The target is a cysteine hydrolase, with this sequence: MKRALIVVDVQNEYFDGGALPISYPPHSFERIKTAISEAQKAEILIVFVQHTSLQKDAGAFVRGSYLWEFHDELKKLKPGLYIEKNHASSFAGTDLNYRLRTLGVDTVAIIGYMTQNCCDATARDASQLGFNVEFLSDANGTLAFSNEAGEVSAQELHQAFLVAQAFGFSRVLTLNEWIPLLKKETSCH

The starting binder was a nanobody, numbered here sequentially along its chain: EVQVVESGGGLVQPGGSLRLSCAASGFNLSSSLSFMGWYRQAPGNQHERVAIINSGGGTHYPDSVKGRFTISRDNAKNTGYLQMNSLKSEDTAVYYCATSEFIIDLNTRPYWGQGTQVTVSS

In silico complex, binder last:
């Protein structure tokens, strides 16, 4: 078993002053940082995924803007791989699958934003591509949504997508449940 | 139909202040899937975003205006504002308000006003 940690879109747009301020679960960014730190200790491949909108001026995730940059604390880190994407899935239009296969990765752990969007799409694609998928429930997050289809709280949205992930795509587990699995991997190598 | 109308531009001396308004109709500025921004365009340049306010009231400014410009919103009036203090000649531009909604792949659909001219000169 060879694991990669996929850090999806942890960019300033999702924090204070950004267009999509994450509100649930509480402290998701602290858990993201801990997952990265634990992956570093266990020498697990860390992939940073950055979303870039094709818009150049009046949008969100615009290349070169502050809000498009990774969170300030993540900017100081050097991942094993970097992927820039323009679609929800980290696999769509990218070479992520090729890179993971070449490195012998068979298991991906998903953290980042948003639970129901890029994280969900990435996890579903990984499952269909034959990866074992670990979806870290407290290291993903979202906000409340209201559109023509209806209204949901951040908690309702997050929980619904975790249940859907666990049903057919992913092993859904907390950060604390995930950390012990890393020790088993390192002992087998 | 979504409409956005800016007002409050004008001529001002360096060091002066202006307050711009952005009246929206057909669009709810407090929607969780939207944000409002102020943009400026000087001749020969692309739009530069100078302020953003999200659905939760959080704000962001580029370094060029941070500390001098303040974006705010009055949800009851469905109106956004840009308070511009300590104005400099380089702030001279047409100022646009845009309210944006998210669409597929985290792209957005902006609804632009017609712009209001701000001129800073002695």
């Amino acid at each position: 078993m060879k694991r990669a940690l996929i850090v999806v879109d942890v960019q300033n747009e999702y924090f204070d002053g950004g267009a999509l301020p994450i509100s649930y679960p509480p402290h998701s960014f602290e858990r993201i940082k801990t997952a990265i730190s634990e992956a570093q200790k266990a020498e697990i491949l860390i992939v940073f995924v950055q979303h870039t909108s094709l818009q150049k001026d009046a949008g969100a995730f615009v290349r070169g803007s502050y809000l498009w940059e990774f969170h300030d604390e993540l900017k100081k880190l050097k991942p094993g791989l970097y992927i820039e994407k323009n679609h929800a899935s980290s696999f769509a239009g990218t070479d992520l699958n090729y890179r993971l296969r070449t490195l012998g990765v068979d298991t991906v752990a998903i953290i980042g934003y948003m639970t129901q969007n890029c994280c969900d799409a990435t996890a579903r694609d990984a499952s269909q591509l034959g990866f074992n998928v670990e979806f870290l429930s407290d290291a993903n997050g979202t906000l409340a949504f209201s559109n023509e289809a209806g209204e949901v709280s951040a908690q309702e949205l997050h929980q619904a997508f975790l249940v859907a992930q666990a049903f057919g795509f992913s092993r859904v587990l907390t950060l604390n449940e995930w950390i012990p699995l890393l020790k088993k991997e390192t002992s087998c190598h | 139909e979504v409409q956005v109308v800016e007002s409050g531009g004008g001529l001002v001396q360096p060091g002066g202040s202006l307050r711009l308004s952005c009246a929206a109709s057909g669009f709810n500025l407090s929607s969780s899937l939207s944000f409002m921004g102020w943009y400026r365009q000087a001749p020969g340049n692309q739009h530069e975003r100078v302020a953003i306010i999200n659905s939760g009231g959080g704000t962001h400014y580029p370094d060029s205006v941070k500390g001098r410009f303040t974006i705010s919103r009055d949800n009851a009036k469905n109106t956004g504002y840009l308070q511009m203090n300590s104005l400099k000649s380089e702030d001279t531009a047409v100022y646009y308000c845009a309210t944006s909604e998210f669409i597929i792949d985290l792209n957005t659909r902006p609804y632009w006003g017609q712009g209001t001219q701000v001129t800073v000169s002695s």

Every structure and outcome below is a computational prediction, not a laboratory measurement.

The first round made three swaps in the binder's CDR3 loop: D to Q at position 105, L to H at 106 and T to N at 108. D105 had hydrogen-bonded to target H51, H87 and A88, L106 had rested against target H51 and F61, and T108 had hydrogen-bonded to target Q55 and touched G59. Predicted binding was far weaker, and the starting design remained the parent sequence. The variant could not be placed reliably on the target, and no single swap could be blamed.

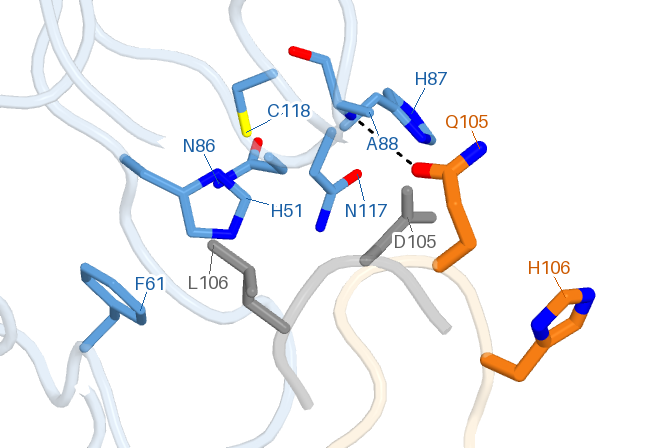
The swaps at 105 and 106 near target H51, F61 and H87, with old side chains gray, new ones orange and target residues blue. Throughout, dashed lines are the polar contacts of just the one model drawn; the description keeps to bonds found in a majority of the models.

Round two changed S to Q at position 100, where the CDR3 serine only grazed target A58. This was predicted to weaken binding greatly, and the swap was dropped. No dependable arrangement emerged, but the site may have had little room for a longer side chain.

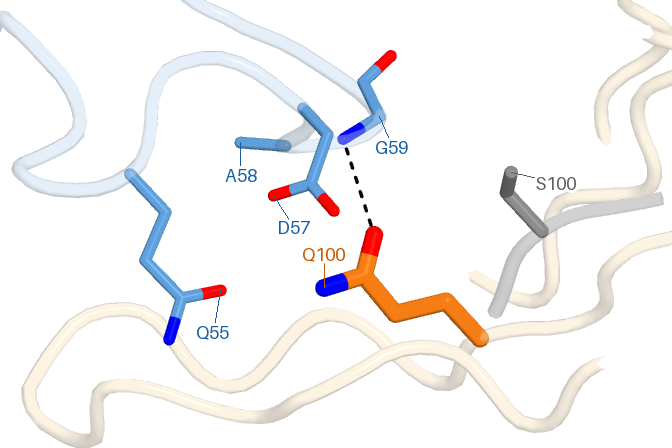
S to Q at position 100, beside target Q55, D57, A58 and G59.

Round three tried L to I at position 106, against target H51 and F61. Predicted affinity was much lower, so leucine stayed. The new contacts were uncertain. Since the two residues share size and hydrophobicity, the likely problem was shape: isoleucine branches closer to the backbone.

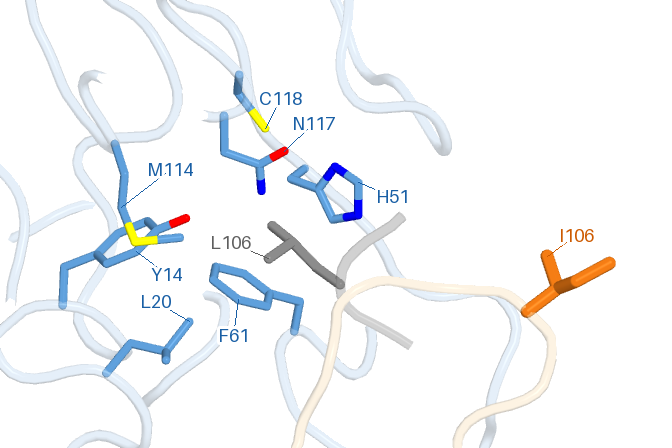
L to I at position 106, overlaid on the parent's pose near target H51 and F61.

Round four paired F to H at position 35 in CDR1 with F to D at 102 in CDR3. Both rings had touched target A19 and A60, with F35 also reaching G59 and F102 reaching L20. The variant was predicted to bind far more weakly and was discarded. Its placement was unresolved, though polar replacements would plausibly cover this nonpolar patch poorly.

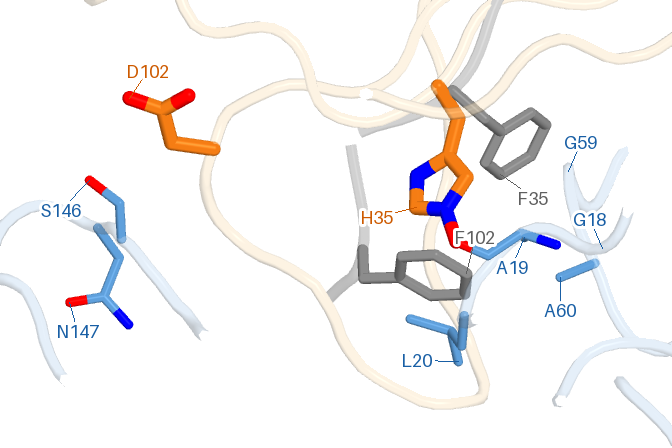
F to H at 35 and F to D at 102, near target A19, L20, G59 and A60.

In round five, L to T at position 106 again altered the contact with target H51 and F61. Predicted binding was much weaker, leaving the parent unchanged. No trustworthy contacts could be read. Threonine is smaller and more polar than leucine, and branches early like isoleucine, again suggesting a need for leucine's shape.

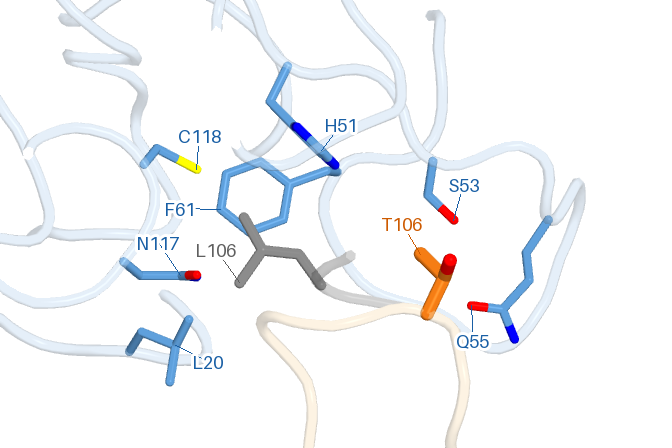
L to T at position 106, overlaid on the parent's pose near target H51, S53 and F61.

Round six combined L to V at position 33 in CDR1 with N to R at 107 in CDR3. L33 had leaned on target F145, and N107 had hydrogen-bonded to target S53. The pair was predicted to strengthen binding and entered the parent sequence. V33 still met F145, R107 only brushed target S53 and Q55, and binder S100 gained a hydrogen bond to the backbone of target A58. The loop may have settled more favorably, but neither swap was tested alone.

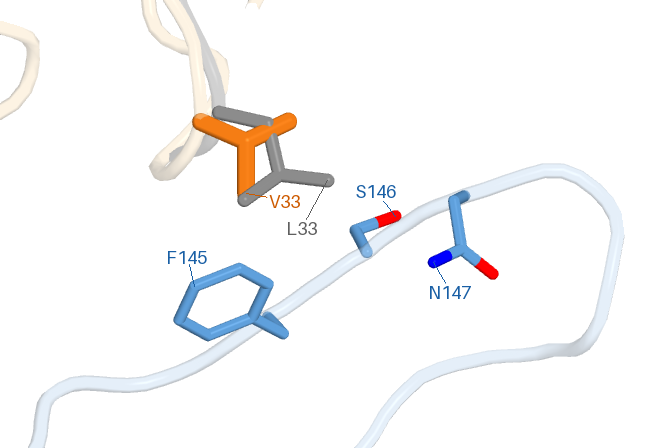
L to V at position 33, beside target F145, S146 and N147.

Round seven changed S to G at position 32 in CDR1, S to L at 100 and L to I at 106. The serines had hydrogen-bonded to the target backbone at A144 and A58, respectively, while L106 lay against target H51 and F61. Predicted affinity was far lower, and none was kept. The complex was too uncertain to interpret. Isoleucine had already been costly alone, and removing two hydroxyls may have added to the loss.

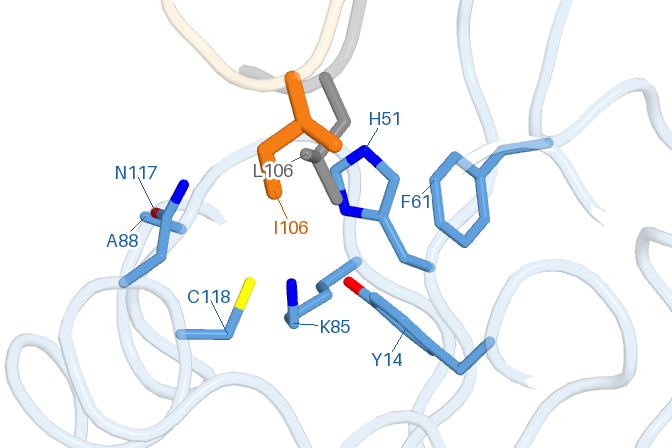
L to I at position 106, among target Y14, H51 and F61.

Round eight introduced N to K at position 54 in CDR2 and D to I at 105. N54 had hydrogen-bonded to the backbone of target G18 and touched A19 and P21, while D105 bonded to target H51, H87 and A88. These swaps were predicted to weaken binding sharply and were set aside. No clear binding mode remained. Isoleucine cannot make aspartate's side-chain bonds, and lysine may have been too long to replace asparagine.

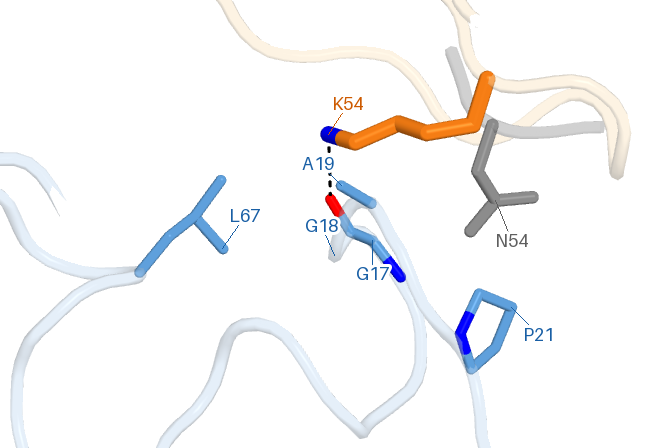
N to K at position 54, near target G18, A19 and P21.

Round nine repeated S to Q at position 100, now with the serine bonded to the backbone of target A58. Predicted binding was again far weaker, and serine was retained. Glutamine's contacts could not be established. Because it had also hurt before that bond existed, bulk seemed a likelier cause than the lost bond alone.

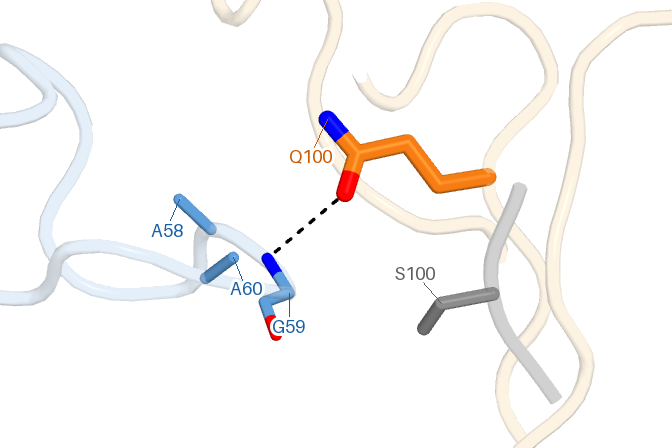
S to Q at position 100, beside target A58, G59 and A60.

Round ten changed G to K at position 56, a CDR2 site with no consistent target contact. The variant was predicted to bind more tightly and became the parent sequence. K56 lay against target P21, probably offering its hydrocarbon stem to the proline ring. Elsewhere, binder R107 gained contact with target Q55 and T108 bonded to the backbone of target G59, while binder Y39, S100 and T108 lost interactions with target A58.

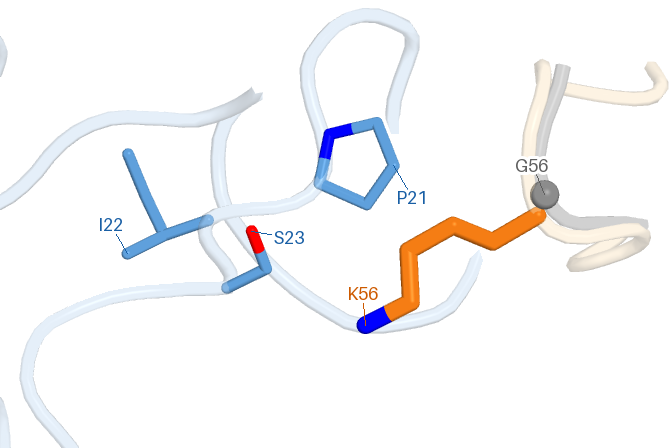
G to K at position 56, near target P21, I22 and S23.

Round eleven made S to N at position 31 in CDR1, with S to Q at 100 and E to K at 101 in CDR3. S31 had skimmed target S146, and the other two had no lasting contacts. Predicted affinity was much lower, so the parent stood. N31 and Q100 made only glancing contacts, while K101 touched target N147 and formed a salt bridge with E148. Despite further new contacts from the framework, binder D105 lost its bonds to target H87 and A88. Glutamine may have displaced CDR3, at a cost the gains could not repay.

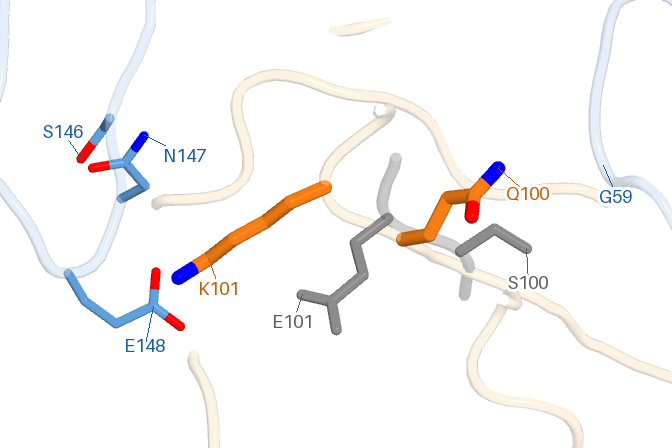
E to K at 101 and S to Q at 100, near target G59, N147 and E148.

Round twelve altered CDR2 with I to M at position 52, K to V at 56 and H to Q at 60. On the target, I52 had contacted A19 and L67, K56 had met P21, and H60 had touched G17, Y66 and L67. Predicted binding was stronger, and all three swaps were carried forward. M52 now rested on target G18, V56 on P21 and Q60 on L67. Binder Y39 and T108 regained target A58 and D105 reached target N86, although the contacts R107 and T108 had gained in round ten disappeared. The benefit may have come from reseating the whole interface.

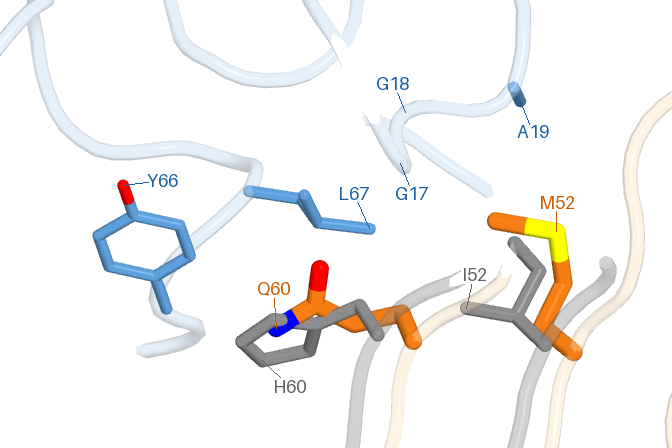
H to Q at 60 and I to M at 52, near target G18, Y66 and L67.

Round thirteen tried M to I at position 52, Q to H at 60 and T to V at 108. M52 and Q60 had touched target G18 and L67, respectively, and T108 had hydrogen-bonded to target Q55 and the A58 backbone. The variant was predicted to bind more weakly and was not kept. I52 and H60 recovered their earlier contacts, but V108 retained only its backbone hydrogen bond to Q55 and contact with target G59, and binder D105 lost target N86. Valine resembles threonine but lacks its hydroxyl, a plausible source of the loss.

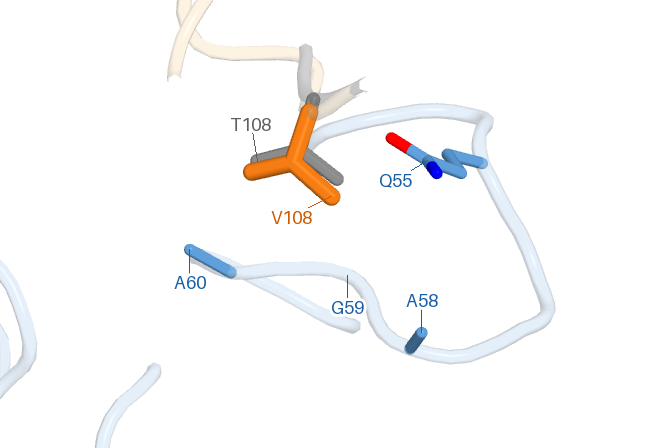
T to V at position 108, beside target Q55, A58 and G59.

Round fourteen combined S to N at position 31, M to I at 52 and T to V at 108. S31 had lightly touched target S146, M52 had met G18, and T108 had bonded to Q55 and A58. Predicted affinity was lower, and the parent was retained. N31 gained a bond to the S146 backbone and I52 touched target L67, but the threonine's side-chain bonds and the contact between D105 and target N86 vanished again. The missing hydroxyl remained a suspect, although its effect was never separated from that of I52.

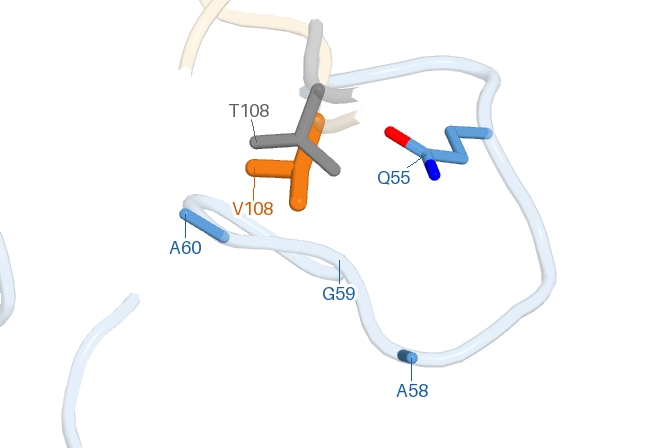
T to V at position 108, with target Q55, A58, G59 and A60.

Round fifteen changed V to L at position 33, against target F145, and Q to H at 60, against target L67. Predicted binding was essentially unchanged, and the parent sequence stayed. Both contacts survived, with L33 adding target N147 and H60 adding Y66. Both positions seemed tolerant of these alternatives, unless opposing effects cancelled.

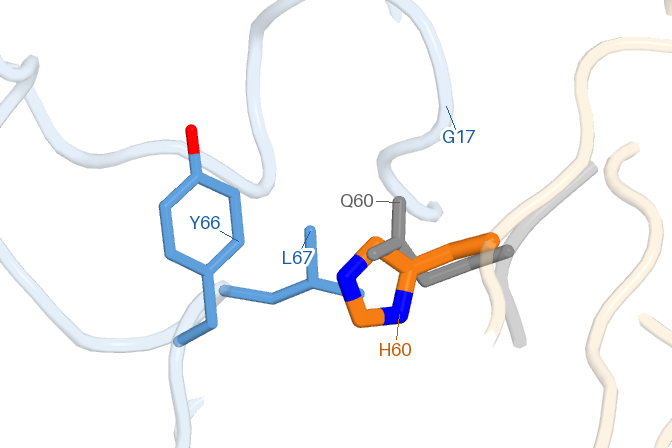
Q to H at position 60, near target G17, Y66 and L67.

Round sixteen made L to D at position 106 and R to L at 107. L106 had sat against target H51 and F61, while R107 scarcely reached target S53 and Q55. The pair was predicted to weaken binding severely and was rejected. Its position on the target was uncertain, but a charge beside F61 was probably unfavorable, consistent with every other replacement of L106.

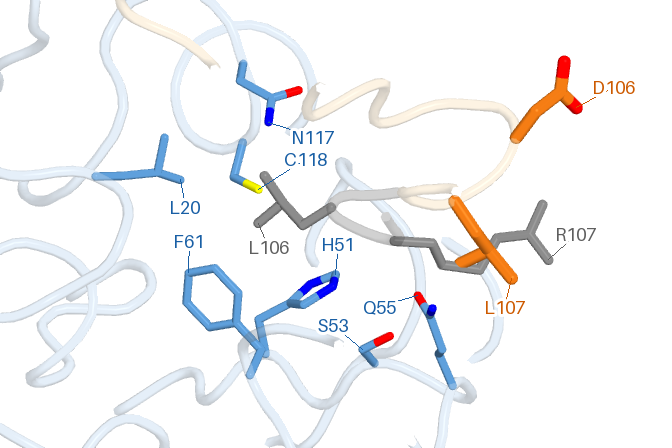
L to D at 106 and R to L at 107, overlaid on the parent's pose near target H51, S53, Q55 and F61.

The best design came from round twelve. Carrying V33, M52, V56, Q60 and R107, it had a confidently modelled interface and was predicted to bind far more tightly than the start.

Its sequence was: EVQVVESGGGLVQPGGSLRLSCAASGFNLSSSVSFMGWYRQAPGNQHERVAMINSVGGTQYPDSVKGRFTISRDNAKNTGYLQMNSLKSEDTAVYYCATSEFIIDLRTRPYWGQGTQVTVSS

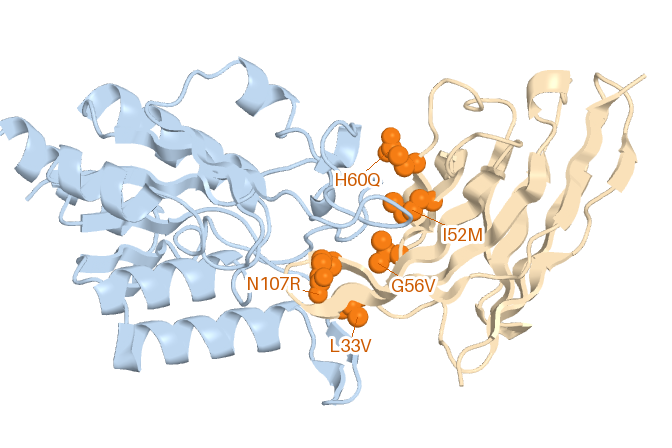
The whole final complex, with the target pale blue, the binder pale orange and side chains that differ from the start as orange spheres.

For this target, the predictions favored preserving the core of CDR3: leucine at 106 against target H51 and F61, aspartate at 105 bonding to target H87 and A88, threonine at 108 bonding to target Q55 and A58, and a small serine at 100. Single swaps supported the choices at 100 and 106. The others rested on combined swaps, as did keeping phenylalanines at 35 and 102 over target A19, asparagine at 54 beside target G18, and serine at 32 along the target backbone from A144 to S146.

Predicted gains came around that core, with a side chain at 56 offering nonpolar surface to target P21 and, in combination with other swaps, methionine at 52 and arginine at 107. Valine or leucine suited position 33, and glutamine or histidine suited 60. The predictions argued against bulk at 100, early branching or polarity at 106, polar replacements for the aromatic pair, and giving up the hydrogen bonds of 105 and 108 for new contacts elsewhere.